Designing a nanobody against ClpS

The target is bacterial ClpS, the adapter protein of the ATP-dependent Clp protease, and the binder is a nanobody, a single antibody domain.

Target sequence: MAVLLHNDDYTTMEFVIEVLIRFFKRTPEESVKIMLSVHERGSGVAGVYPAEIAETKVSQVMDYAKASGFPLRATTEPA

Starting design: QVQLQESGGGLVQAGGSLRLSCAASGRAFRYIGMGWFRQAPGKEREFVTAISSSGSRTNYADSVKGRFTISRDNAKNTAYLQMNSLKPEDTAVYYCAGLIFLVLEGSEVVLYWGQGTQVTVSS

The nanobody sits on a mostly helical face of ClpS. Its CDR1 loop lies against a hydrophobic patch around target M13 and V32, while CDR1 and CDR2 both hydrogen-bond to target E14. CDR3 stretches from target P28, across I21 and E18, to Y64 and F70. Residues are numbered sequentially along each chain, not by an antibody scheme.

The structures here are computed, and every verdict comes from a prediction about the interface rather than a measured affinity. Each variant is built on the current lead, the best design so far, and compared with it. Substitutions are always in the binder.

We begin with A28N in CDR1, where the alanine only grazes target V32. The substitution is predicted to diminish binding, and the variant has no reliable pose. A polar amide may be a poor neighbor for the valine's hydrocarbon side chain.

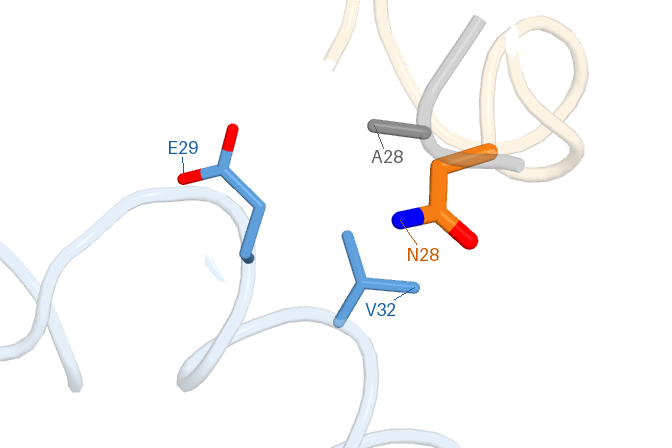
A28N near target E29 and V32, with the old side chain in gray, the new one in orange and target residues in blue. In every panel, a dashed line is a polar contact in that particular model; only those that persist from model to model count as bonds in the text.

Y31M replaces a CDR1 tyrosine that rests on target M13, V32, M35 and L36. Predicted binding diminishes, and the binder's placement becomes uncertain. Methionine is hydrophobic too, but a flexible chain probably cannot cover this patch as a broad ring does.

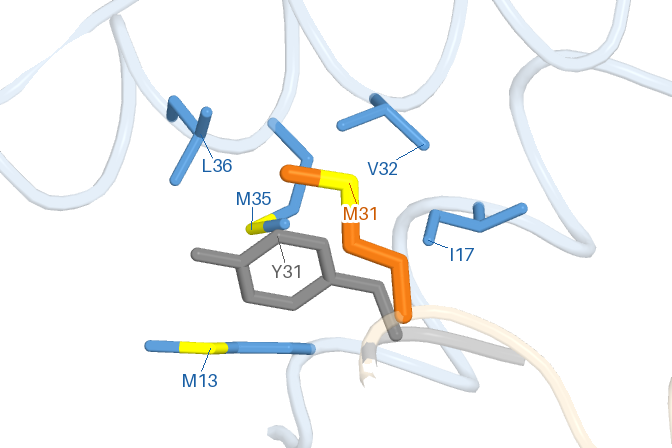
Y31M overlaid on the earlier pose, with target M13, I17, V32, M35 and L36.

Next door, binder I32 makes only glancing contact with target E14. Changing it to arginine, I32R, is predicted to diminish binding sharply. No dependable pose emerges, despite the opposite charges. The arginine may be too long and polar for this spot in the loop.

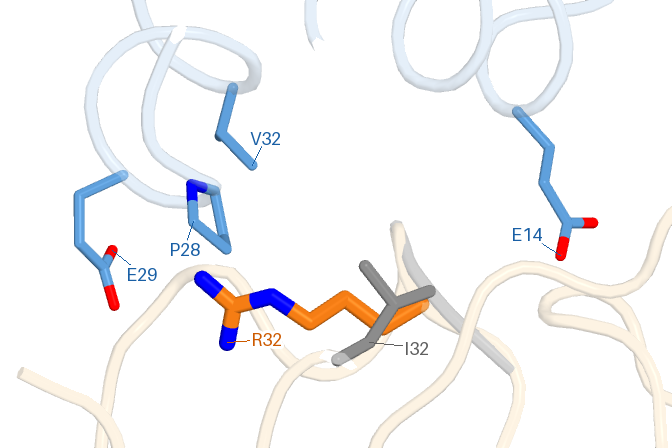
I32R overlaid on the earlier pose, with target E14, P28, E29 and V32.

I100V shortens a CDR3 side chain that lies against target E18 and I21. This is predicted to diminish binding. The valine meets target E14, I17 and E18 but no longer I21, suggesting that isoleucine's extra carbon supplies useful reach.

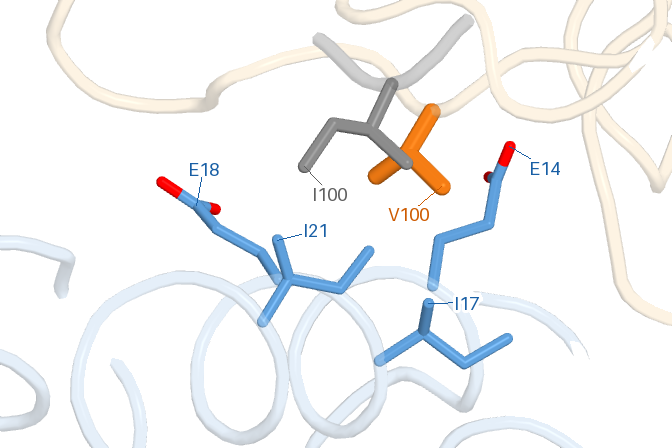
I100V among target E14, I17, E18 and I21.

F101K puts a positive charge in place of a CDR3 phenylalanine that brushes target E14 and E18. The result is a large drop in predicted binding, with no trustworthy pose. Nearby glutamates do not guarantee a salt bridge, and the lysine may pay more for shedding water than it recovers.

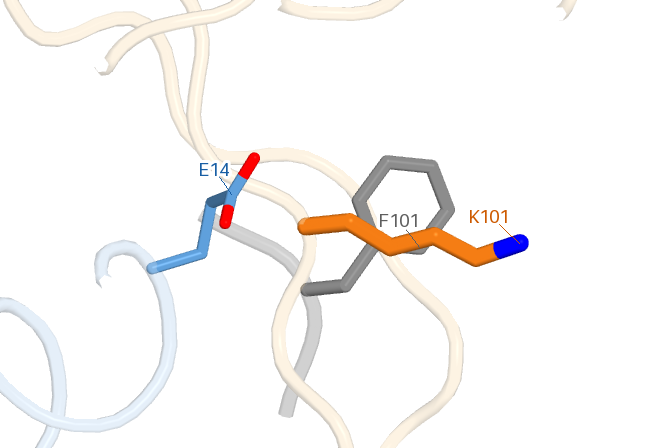
F101K beside target E14.

At the end of CDR3, binder Y112 leans on target P28 and hydrogen-bonds to E29. Y112L leaves predicted binding about the same. The leucine has no lasting contact with the target, so the tyrosine's hydrogen bond appears dispensable. The starting design stays the current lead.

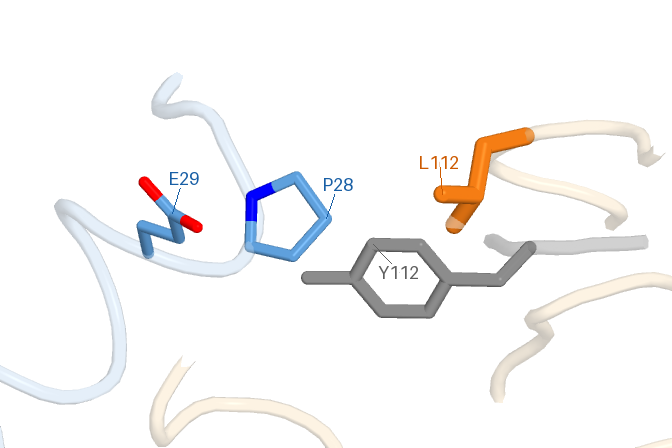
Y112L with target P28 and E29.

S52N enlarges a CDR2 serine that just reaches target E14. Predicted binding is essentially unchanged. The asparagine makes similarly faint contact with E14, and the substitution is not kept.

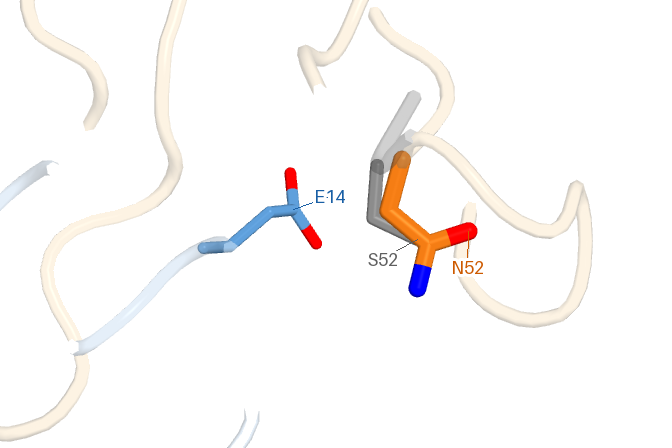
S52N next to target E14.

Y112S returns to the tyrosine by target P28 and E29, this time installing a small polar residue. It is predicted to diminish binding, and no clear pose forms. Since leucine is tolerated, hydrophobic bulk may matter here, perhaps by supporting the binder's own loop.

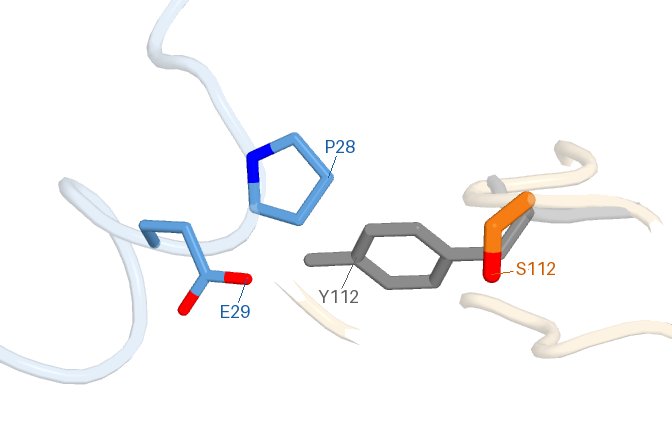
Y112S overlaid on the earlier pose, with target P28 and E29.

A28I places a branched hydrocarbon where alanine skims target V32. The substitution is predicted to boost binding. Isoleucine nestles against target P28 and V32, probably burying nonpolar surface that alanine is too short to cover and asparagine too polar to suit. This variant becomes the current lead.

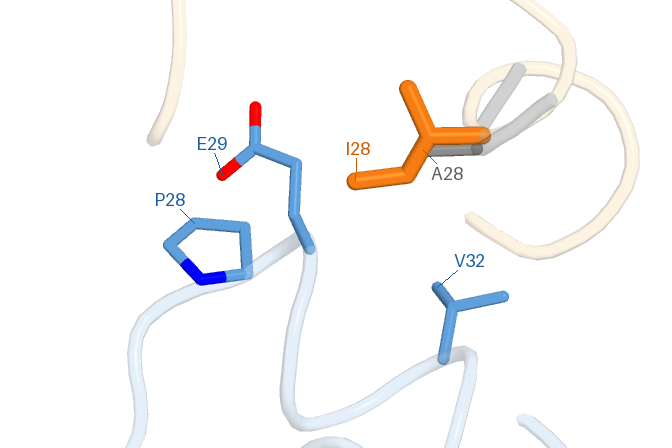
A28I with target P28, E29 and V32.

Y31I tries the same side chain in place of the tyrosine on target M13, V32, M35 and L36. Here it is predicted to diminish binding. The pose shifts, with the isoleucine meeting target M13, M35, L36 and H39. Binder R27 gains a salt bridge to target E40, and binder I32 and I100 pick up target V32 and I17, but CDR3 loses packing on target E18 and F15. With methionine also falling short, the ring seems to help set the binder's position.

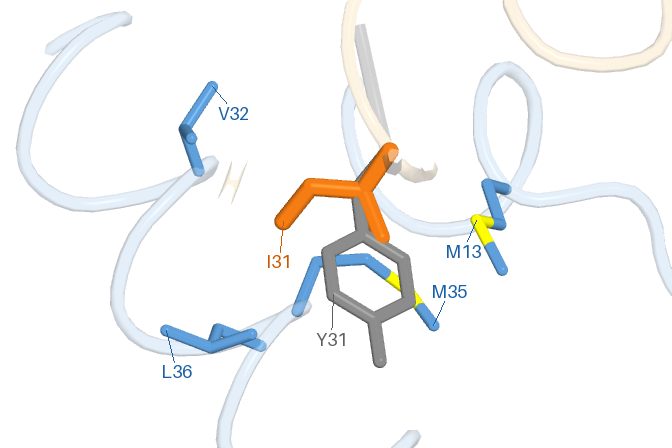
Y31I with target M13, V32, M35 and L36, the old binder overlaid on the new pose.

V103P and Y112Q arrive together. The valine contacts target F15, S68 and F70 and hydrogen-bonds through its backbone to E18, while the tyrosine contacts target P28 and E29. The pair is predicted to diminish binding greatly, leaving no reliable pose. Proline lacks a backbone NH and glutamine gives up hydrophobic bulk, so either could be responsible.

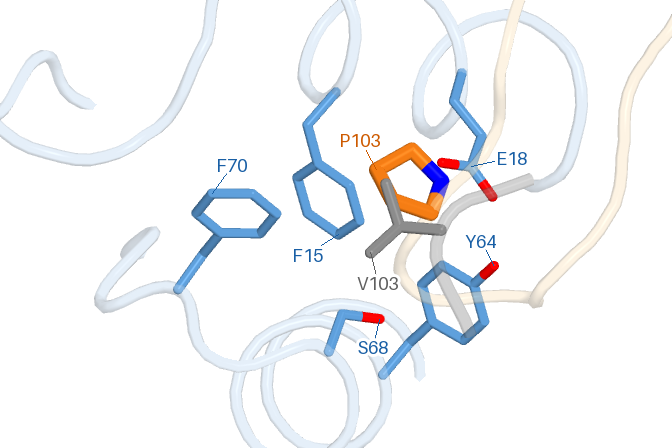
V103P overlaid on the earlier pose, with target F15, E18, Y64, S68 and F70.

Another pair, F101W and L104A, enlarges the ring that grazes target E14 and E18 and trims the leucine lying on target Y64 and A67. Predicted binding diminishes. Tryptophan only brushes E18, alanine only brushes target S68, and binder V103 loses its contacts with target F15 and S68 and its hydrogen bond to E18. This stretch of CDR3 seems to loosen, though the two effects cannot be separated.

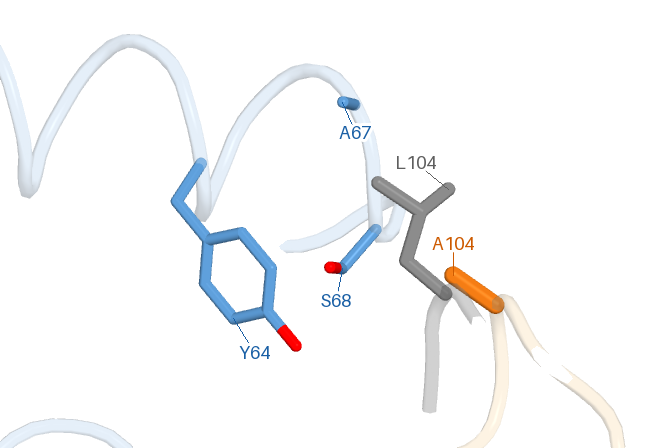
L104A with target Y64, A67 and S68.

In CDR2, S53K replaces a serine that sits against target E14 and hydrogen-bonds to it through both backbone and side chain. The substitution is predicted to diminish binding severely, and the pose is no longer well defined. A short hydroxyl probably fits the glutamate at close range, where lysine would overshoot.

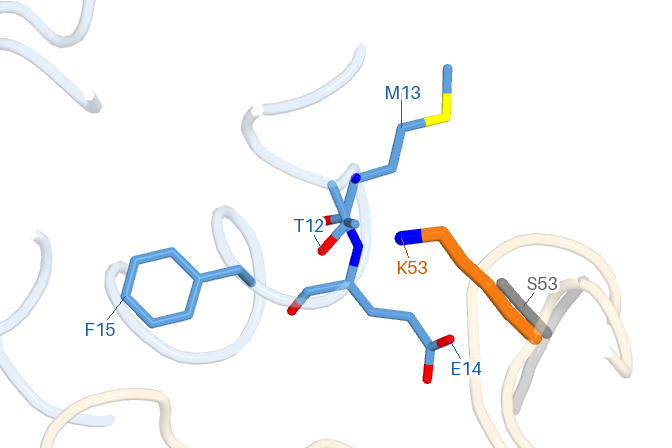
S53K overlaid on the earlier pose, with target T12, M13, E14 and F15.

L99G removes a CDR3 side chain that has no consistent contact with ClpS. The variant is predicted to diminish binding. Glycine makes faint contact with target E14, while binder V103 loses its E18 hydrogen bond and S68 contact, and binder L104 leaves target Y64. These more distant losses suggest that the leucine braces the loop.

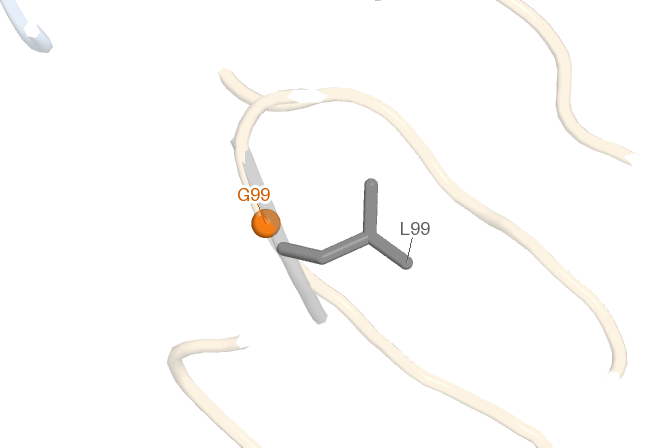
Close-up of L99G, with no target residue near enough to draw.

Y112N offers a short amide in place of the tyrosine beside target P28 and E29. Predicted binding falls steeply, with no convincing pose. This fits the inference from leucine and serine that the position prefers a sizable hydrophobic residue.

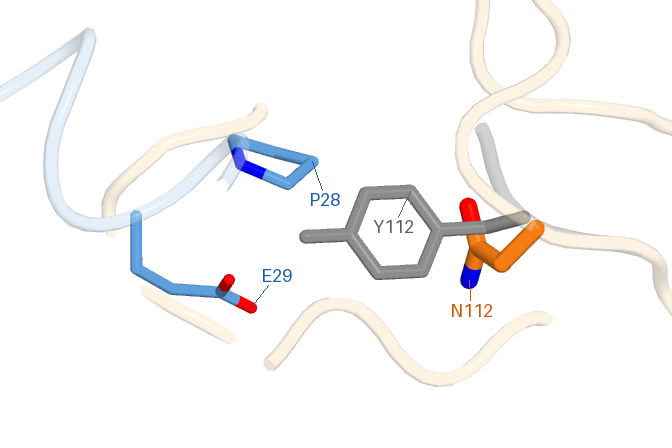
Y112N overlaid on the earlier pose, with target P28 and E29.

S52N now reappears alongside V110P. The serine lightly touches target E14, and the CDR3 valine has no regular target contact. Together they are predicted to boost binding. Asparagine now packs against E14, while proline makes no lasting contact and might stiffen the loop. S52N alone was neutral in the starting design and V110P is untested alone, so neither can take the credit. Both join A28I in the current lead.

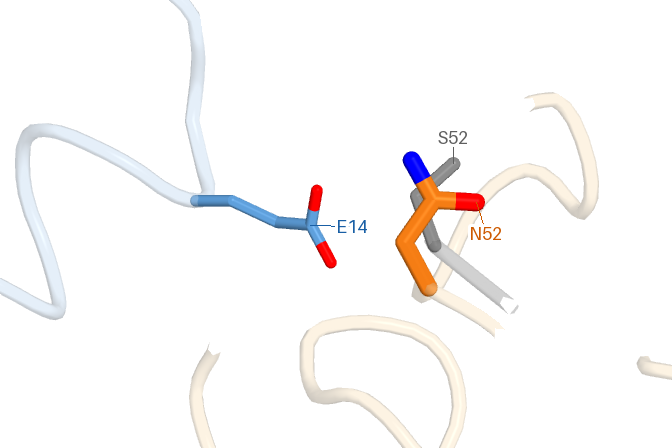
S52N beside target E14.

V103P is then paired with L104S. The valine lies on target F15 and F70, with its backbone bonded to E18, and the leucine covers target Y64 and A67. A large loss of binding is predicted, and the binder finds no settled pose. Losing a backbone donor, losing a hydrophobic contact, or both could explain it.

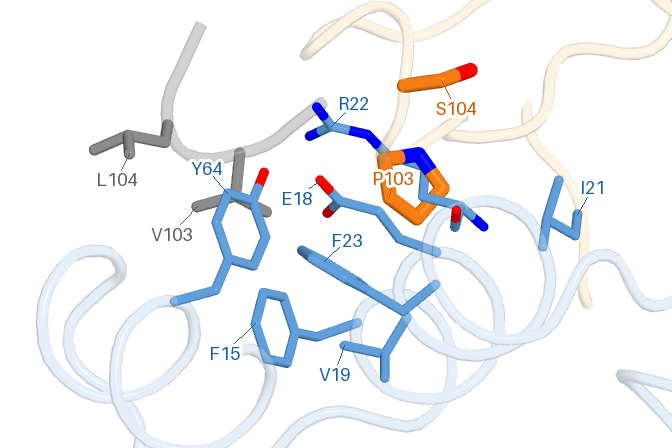
V103P and L104S overlaid on the earlier pose, with target F15, E18, I21, R22 and Y64.

Binder E105 in CDR3 has mixed surroundings: it forms a salt bridge with target R22 but sits near the like-charged target E18. E105L is predicted to diminish binding. The leucine makes no sustained contact, so the salt bridge was probably worth more than the repulsion cost.

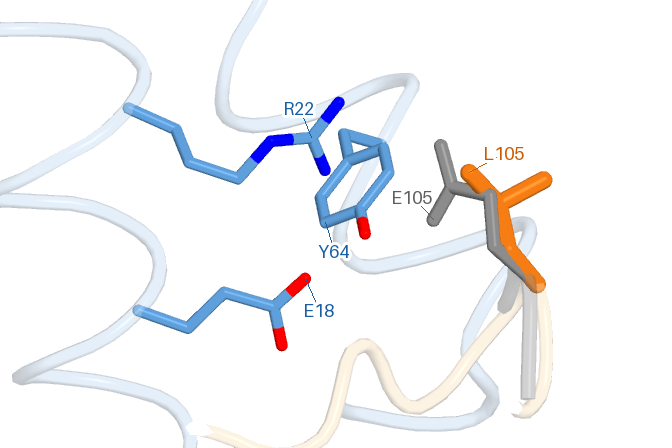
E105L with target E18, R22 and Y64.

F101G removes the phenylalanine side chain, which in the current lead only skims target E18. It is predicted to boost binding. The glycine itself just grazes target E18, R22 and Y64, but other contacts rearrange. Binder Y31 gains target I17, binder G33 regains a backbone hydrogen bond to target E14, and binder S107 forms one to target R22. Meanwhile, binder I28, Y31 and L102 lose target E29, L36 and E18, respectively. Glycine may let the loop settle in a way that larger residues such as lysine do not. The substitution is kept.

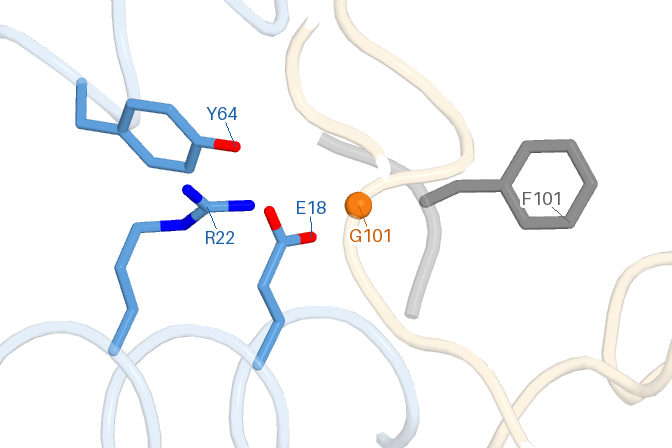
F101G with target E18, R22 and Y64, the old binder overlaid on the new pose.

That variant is the best overall. It carries A28I, S52N, F101G and V110P, has a confidently modelled interface, and is predicted to bind far better than the starting design.

Final design: QVQLQESGGGLVQAGGSLRLSCAASGRIFRYIGMGWFRQAPGKEREFVTAINSSGSRTNYADSVKGRFTISRDNAKNTAYLQMNSLKPEDTAVYYCAGLIGLVLEGSEVPLYWGQGTQVTVSS

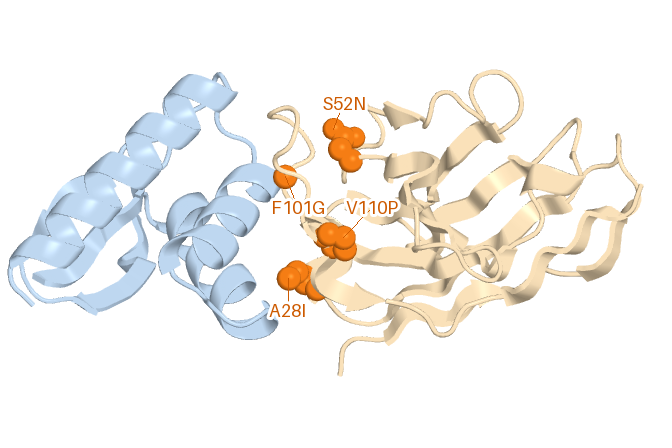
The final complex, with the target in pale blue, the binder in pale orange and side chains that differ from the start as orange spheres.

On this face of ClpS, the predictions favor hydrophobic side chains of the right shape around a few close hydrogen bonds. In CDR1, they favor isoleucine at binder position 28, against target I17, P28 and V32, and tyrosine at 31, across target M13, I17, V32 and M35. Target E14 is held by the backbone of binder G33 and the small, polar S53.

In CDR3, binder I100 and L111 cover target I21, V103 meets target S68 and F70, and L104 meets target Y64 and A67. The last two binder positions were changed only in paired substitutions, all unfavorable. Position 112, by target P28, does best with a large hydrophobic residue. The loop also appears to benefit from leucine at 99 and glycine at 101, while asparagine at 52 and proline at 110 are supported only as a pair. Target R22 takes a backbone hydrogen bond from binder S107, and glutamate is preferred to leucine at 105, although its salt bridge is not among the final design's main contacts.

The predictions argue against small polar residues at binder positions 28 and 112, against trimming 99 or 100, and against trading the ring at 31 for a nonaromatic chain. They also warn against adding lysine or arginine just because target glutamates are close: at 32, 53 and 101, doing so sharply diminishes predicted binding.